Q: The target is the flagellar secretion chaperone FliS from Bacillales: MQNAIQQQYLKVQVETASPGELTLLLYQGMVKSLLLAKSQFAQGNFEAMNESLHKVRAIISELIITLNMDYPIANDLRQLYEFYNRYIAEFMIKRKESMLDDVLEFARGLAETWKKAISSLKTGEQHG

The starting nanobody, numbered sequentially along its chain, is: QVQLQESGGGLVQPGGSLRLSCAASGDTSNIRVVGWYRQAPGHQRELVAVKISSVLEFYTESVKGRFTISRDNARKMVYLQMNSLKPEDTAVYYCNARPYDQGKLLGPTPEYWGQGTQVTVSS

Computed backbone of the complex, before any changes:
Amino acid sequence: MQNAIQQQYLKVQVETASPGELTLLLYQGMVKSLLLAKSQFAQGNFEAMNESLHKVRAIISELIITLNMDYPIANDLRQLYEFYNRYIAEFMIKRKESMLDDVLEFARGLAETWKKAISSLKTGEQHG
Amino acid sequence: QVQLQESGGGLVQPGGSLRLSCAASGDTSNIRVVGWYRQAPGHQRELVAVKISSVLEFYTESVKGRFTISRDNARKMVYLQMNSLKPEDTAVYYCNARPYDQGKLLGPTPEYWGQGTQVTVSS
Repeated sequence: MQNAIQQQYLKVQVETASPGELTLLLYQGMVKSLLLAKSQFAQGNFEAMNESLHKVRAIISELIITLNMDYPIANDLRQLYEFYNRYIAEFMIKRKESMLDDVLEFARGLAETWKKAISSLKTGEQHG
Repeated sequence: QVQLQESGGGLVQPGGSLRLSCAASGDTSNIRVVGWYRQAPGHQRELVAVKISSVLEFYTESVKGRFTISRDNARKMVYLQMNSLKPEDTAVYYCNARPYDQGKLLGPTPEYWGQGTQVTVSS
């Protein structure tokens, strides 16, 4: 029941998503896969954890590829994406839990900041 | 400019399978979101499946577990594998493609549509 309602909400977002909302969906996908990886790490299921982390790295690679370098903050974002992509690979070898927490906080920060930015623009656009 | 052409539709019995293909031509370098939509007579066009690059996929609930969207960038192809087909899957299926530009927050993006391919599942 809860998953069905969440899936319907995601369907509507994808159908009508602006470019900013597509970026938010990617950040939220990272958070979801990192939470799953954290649970799998706690259970000692390292093979499944690595699969979840490979998905996170694929999302980061997509963010790097789709980044438009004409935007003022693009170089800073690219450096962050490249750093955390390598940092996840290092975590998969070292398995130091604090590194996984660092990546999760990075992904949550991106999602929260981007969500607020989109909400601010929509509120201003509605009131005109 | 991107042009899309669907193929692979046809008549199939309930429980059967079909694989739809969508050939893209033109400059597809910025196409990152691909999808399949369907429209039955007297109904609005509805989302069937969407794929954001290689990383996120979404399916409408009625097809989850039965349909799989995939993409071959080298061949400029998008596919929809449809298994365990039901009469309620009967529709015209449309391929859709959109660019994605990270950093753009609002405003329209161009999207491209094919002309559709008919899928008929006999009852």

A: All structures and binding effects here are computed, so experiments might show something different.

Q: How would Q102W with L106I, both in the binder's CDR3, change the interaction with the target?

A: The prediction is that they would plainly weaken it, so the starting design remains the baseline. Binder Q102 lies against target L63, T66, L67 and Y81, hydrogen-bonding to T66, Y81 and the L63 backbone, while binder L106 touches target L121 and K122. The variant has no reliable pose. Tryptophan may be too bulky for that polar network, but either edit could be responsible.

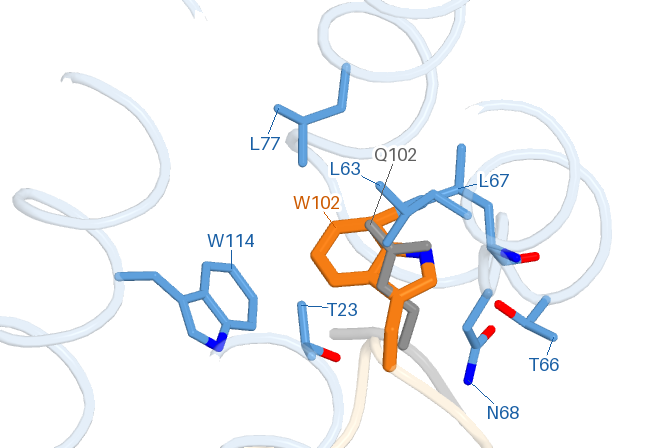
Q102W near target L63, T66 and L67, with the old side chain gray, the new one orange and target residues blue. Only one of the repeated predictions is pictured each time, with dashes for its possible hydrogen bonds; the text goes by what most predictions agree on, which may be fewer bonds.

Q: Would Y100H with G103L, also in CDR3, be a gain or a loss for binding?

A: A predicted gain, and this variant becomes the baseline. Histidine keeps the tyrosine's hydrogen bond to target T23 and adds one to the target's P19 backbone, though it gives up contact with L26 and T66. Glycine only grazes the target, whereas leucine rests against its L67, Y71, A74 and W114. Covering that hydrophobic patch plausibly outweighs a few hydrogen bonds lost elsewhere.

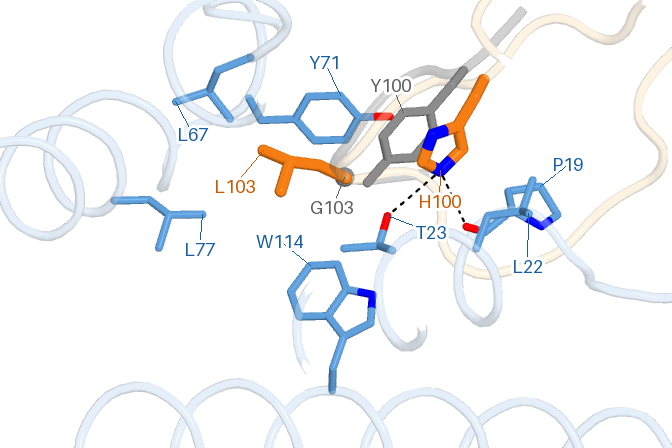
Y100H and G103L with target P19, T23, L67, Y71 and W114.

Q: Does the variant with L56W in CDR2 and H100W in CDR3 bind less well than the baseline?

A: No, it is predicted to bind about as well, and the baseline stays. At binder position 56, tryptophan meets target L25 and L26 just as leucine does. At 100, it keeps the bond to target T23 and trades P19 for L26. The larger rings seem to fit without a net benefit.

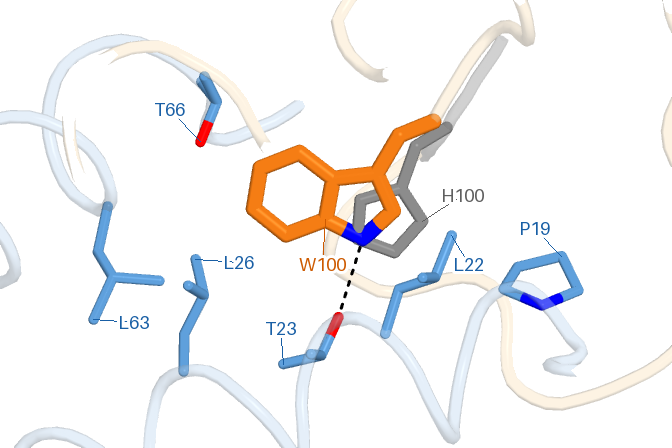
H100W among target P19, L22, T23 and L26.

Q: What does I52Q in CDR2 do to binding?

A: It strengthens predicted binding and is carried forward. Isoleucine touches target L26. Glutamine keeps that contact and also hydrogen-bonds to target E62, which a hydrocarbon side chain cannot do. Binder R32 regains a salt bridge to E62 as well, so the benefit probably comes from giving this acidic residue polar partners.

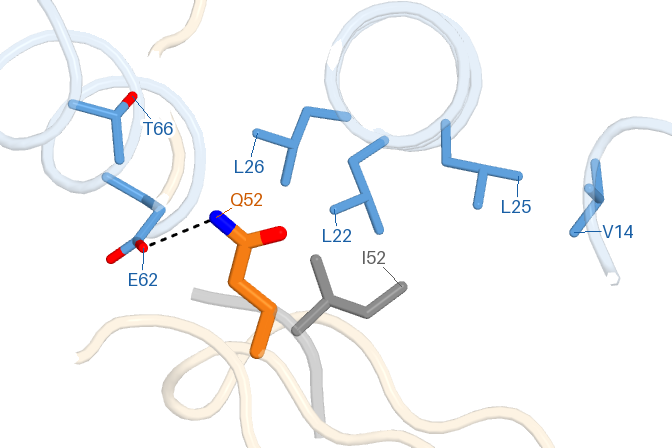
I52Q beside target L26 and E62.

Q: Does the variant with K104R and T109G, both in CDR3, bind less or more avidly than the baseline?

A: More avidly, by prediction, making it the new baseline. Like lysine, arginine lies against target P19 and shares a backbone hydrogen bond with G20, while glycine drops the threonine's contact with P19. Those local changes don't explain the gain. Elsewhere, binder Y37 now bonds to the backbone of target T16, and binder L47 and V50 reach target A17, so the nanobody may sit better against that loop.

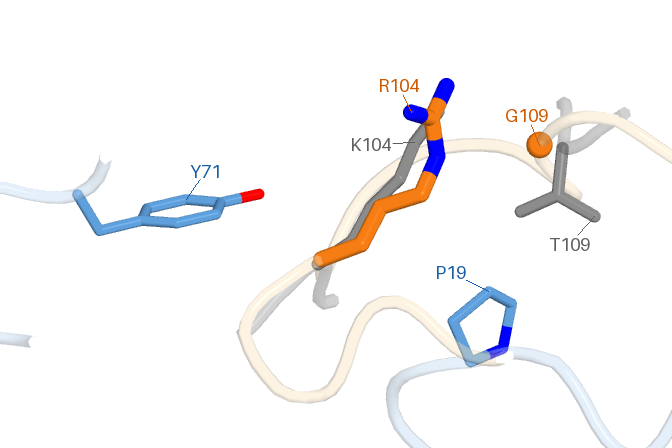
K104R and T109G with target P19 and Y71.

Q: How would Q102P with L105F in CDR3 change the interaction?

A: They would greatly weaken it in the model, so neither is kept. Proline still touches target L63, T66 and L67 but loses the glutamine's hydrogen bonds to L63, T66 and Y81, having neither a polar side chain nor a backbone NH. Phenylalanine keeps the leucine's contacts with target W114, A117 and L121 and adds I118. The broken polar network is the likelier cause.

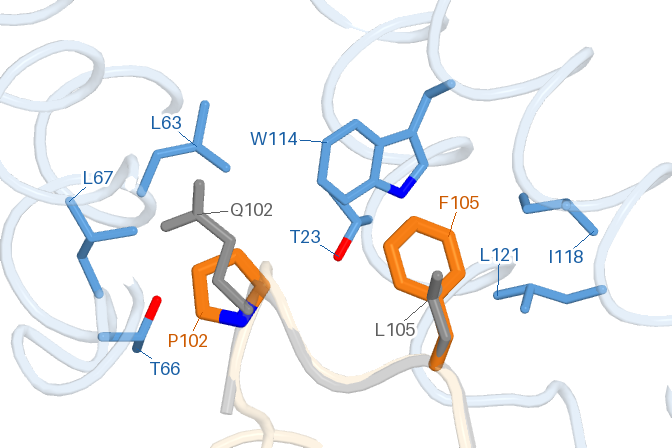
Q102P and L105F with target L63, T66, W114, I118 and L121.

Q: Would Q52S with S53M in CDR2 be a gain or a loss?

A: A large predicted loss, leaving the baseline as it is. Serine at binder position 52 appears too short to keep the glutamine's hydrogen bond to target E62. Methionine at 53 makes fuller contact with E62 than the serine it replaces, but is a poor partner for a carboxylate. The contacts of binder Y37, L47 and V50 with target T16 and A17 also disappear.

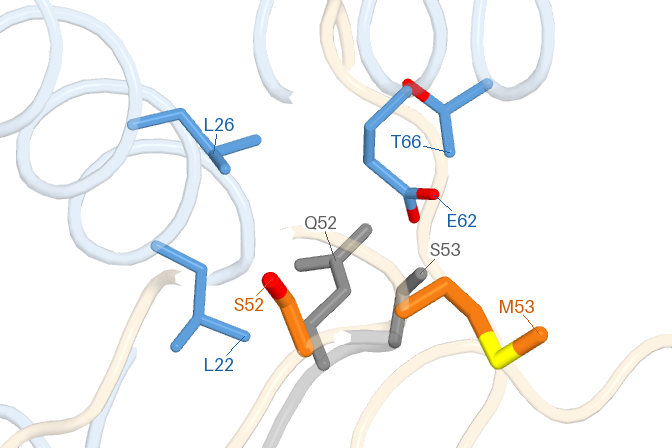
Q52S and S53M near target L26 and E62.

Q: Does the E111Q variant, edited in CDR3, bind less well than the baseline?

A: No, the model has it binding about as well, and the edit is not adopted. Glutamate has no stable target contact here, and glutamine merely brushes target T16. The charge seems to matter little.

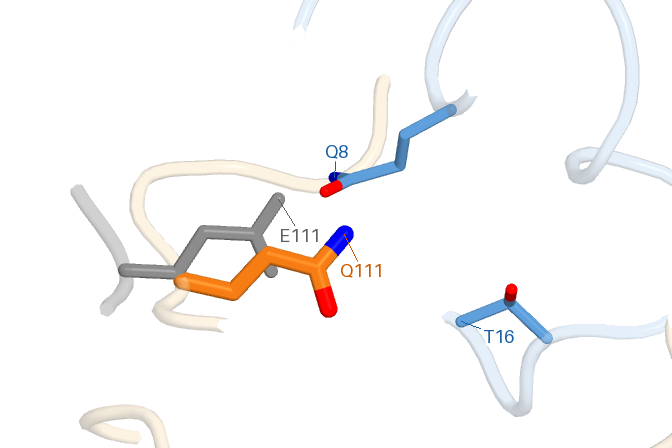
E111Q with target Q8 and T16.

Q: What do H100Y and L103G, which restore the starting CDR3 residues at those positions, do to binding?

A: They sharply weaken predicted binding, and the baseline stands. Tyrosine keeps the bond to target T23 but loses the one to the P19 backbone. Glycine all but vacates the patch that leucine covers, formed by target L67, Y71, I73, L77 and W114. Binder Q102 also loses some of its hold on target T66. Since position 100 accepts tryptophan in an earlier variant, I suspect the missing leucine matters more.

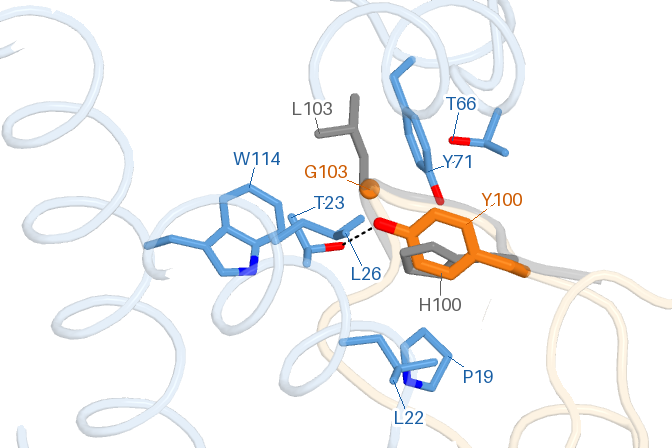
H100Y and L103G with target P19, T23, Y71 and W114.

Q: Does the variant with L103V and R104K in CDR3 bind less or more avidly?

A: Plainly less avidly, according to the prediction, so it is set aside. Lysine makes the same contacts as arginine with target P19 and G20. Valine, however, reaches only target Y71, leaving L67, I73, L77 and W114. This suggests that binder position 103 needs length as well as hydrophobicity.

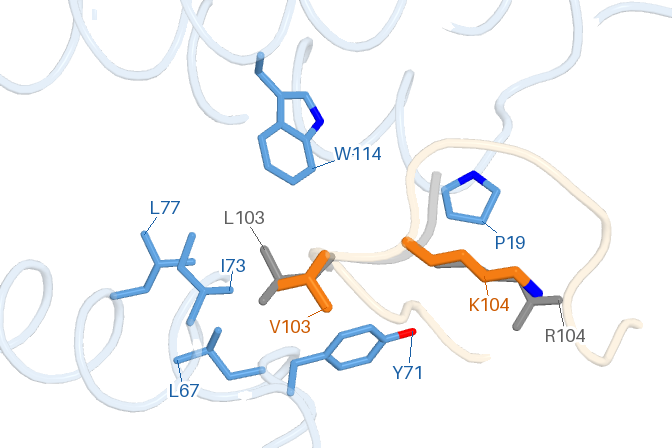
L103V and R104K with target P19, L67, Y71, I73, L77 and W114.

Q: How would N30G in CDR1 change the interaction?

A: It likely wouldn't change it, the model suggests, and the baseline keeps its asparagine. Neither residue makes lasting contact with the target, so removing the side chain appears to cost little.

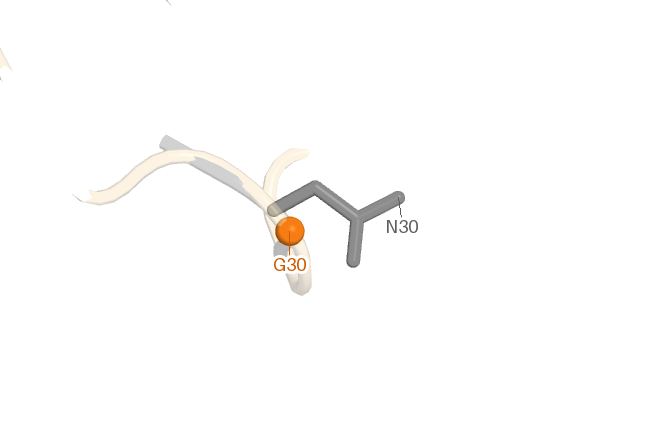
N30G, with no target residue close enough to be drawn.

Q: Would R32K in CDR1 with S53Y in CDR2 be a gain or a loss?

A: A large loss in the prediction, and both are dropped. In the baseline, binder R32 forms a salt bridge with target E62 and touches I65, while binder S53 only skims E62. No dependable pose emerges for the variant. Lysine keeps the charge but may lack arginine's reach and bonding geometry, or tyrosine may crowd the site.

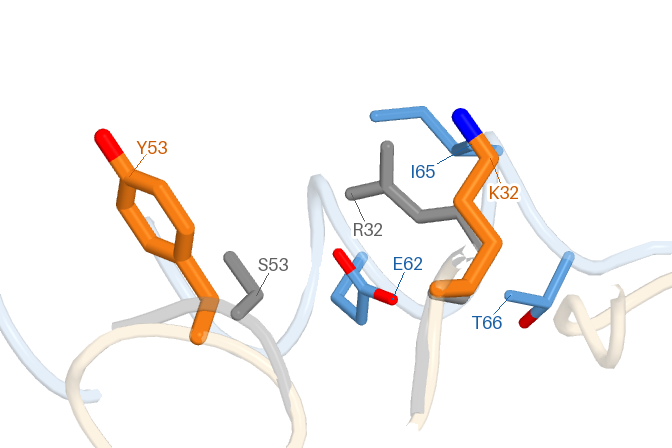
R32K and S53Y laid onto the baseline's pose, near target E62, I65 and T66.

Q: Does the variant with L103E and L105G in CDR3 bind less well than the baseline?

A: Yes, far less well as modelled, so the baseline is unchanged. Binder L103 covers the patch around target L67, I73 and L77, and binder L105 lies on target W114, A117 and L121. The variant's placement is too uncertain to read contacts from. A charge facing hydrophobic residues and the removal of a leucine side chain could each be costly.

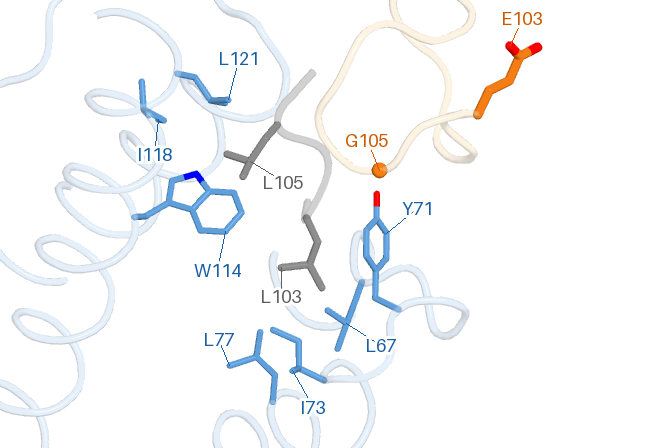
L103E and L105G laid onto the baseline's pose, near target L67, L77, W114 and L121.

Q: What does S54D in CDR2 do to binding?

A: Nothing notable; predicted binding holds steady, and the edit is not kept. Neither serine nor aspartate settles against the target, which probably explains why the added charge is tolerated.

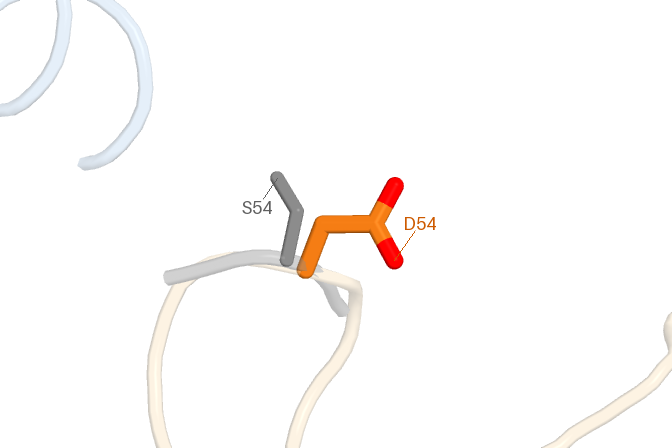
S54D, with no target residue near enough to show.

Q: Does the variant with V33L in CDR1 and L106N in CDR3 bind less or more avidly?

A: Far less avidly in the model, so the baseline holds. Leucine at binder position 33 touches target L22 as valine does, but polar asparagine at 106 nearly loses the hydrophobic contact with target L121. Binder Y37, L47 and V50 also give up their contacts with target T16 and A17. Lost packing at 106, a shift caused by the larger residue at 33, or both could account for this.

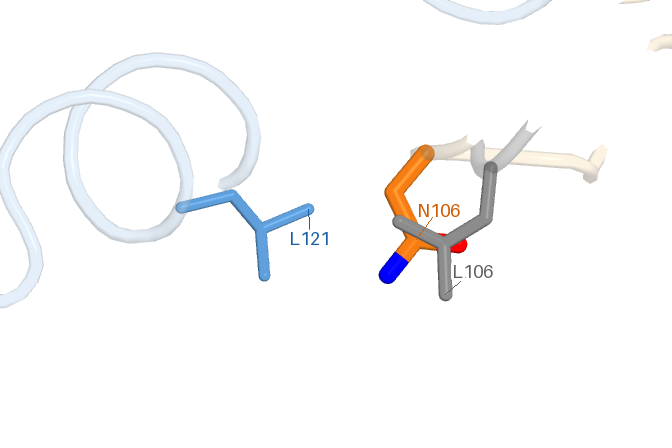
L106N beside target L121.

Q: Which design is best overall?

A: The one carrying I52Q, Y100H, G103L, K104R and T109G. It is predicted to bind far better than the start, with a confidently modelled interface.

Its sequence is: QVQLQESGGGLVQPGGSLRLSCAASGDTSNIRVVGWYRQAPGHQRELVAVKQSSVLEFYTESVKGRFTISRDNARKMVYLQMNSLKPEDTAVYYCNARPHDQLRLLGPGPEYWGQGTQVTVSS

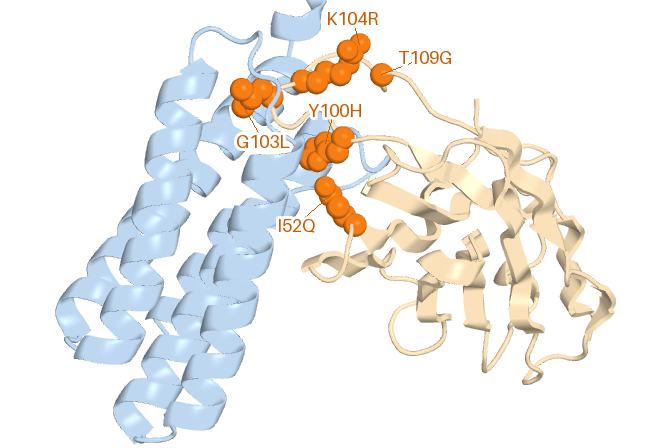
The final complex, with the target pale blue, the binder pale orange and side chains that differ from the start as orange spheres.

Q: What does this target want from a binder?

A: The predictions favor a CDR3 that combines hydrophobic cover with well-placed hydrogen bonds. Leucine at binder position 103 covers target L67, Y71, I73, L77 and W114, and leucines at 105 and 106 extend that cover to L121. Glutamine at 102 bonds to target L63, T66 and Y81. At 100, a ring that can hydrogen-bond to target T23 fits, and histidine also bonds to the P19 backbone.

Target E62 favors long polar partners, here binder Q52 and R32. Hydrophobic binder V33 and L56 suit target L22, L25 and L26, and contact from binder Y37, L47 and V50 with target T16 and A17 accompanies better predicted binding.

The models argue against short or charged residues at binder position 103, replacing the glutamine at 102, shortening 52, adding bulk at 53, and stripping hydrophobic side chains from 105 or 106. These warnings come from paired edits, so the blame on any one position is an inference. The single edits at binder positions 30, 54 and 111, which hardly meet the target, make little predicted difference.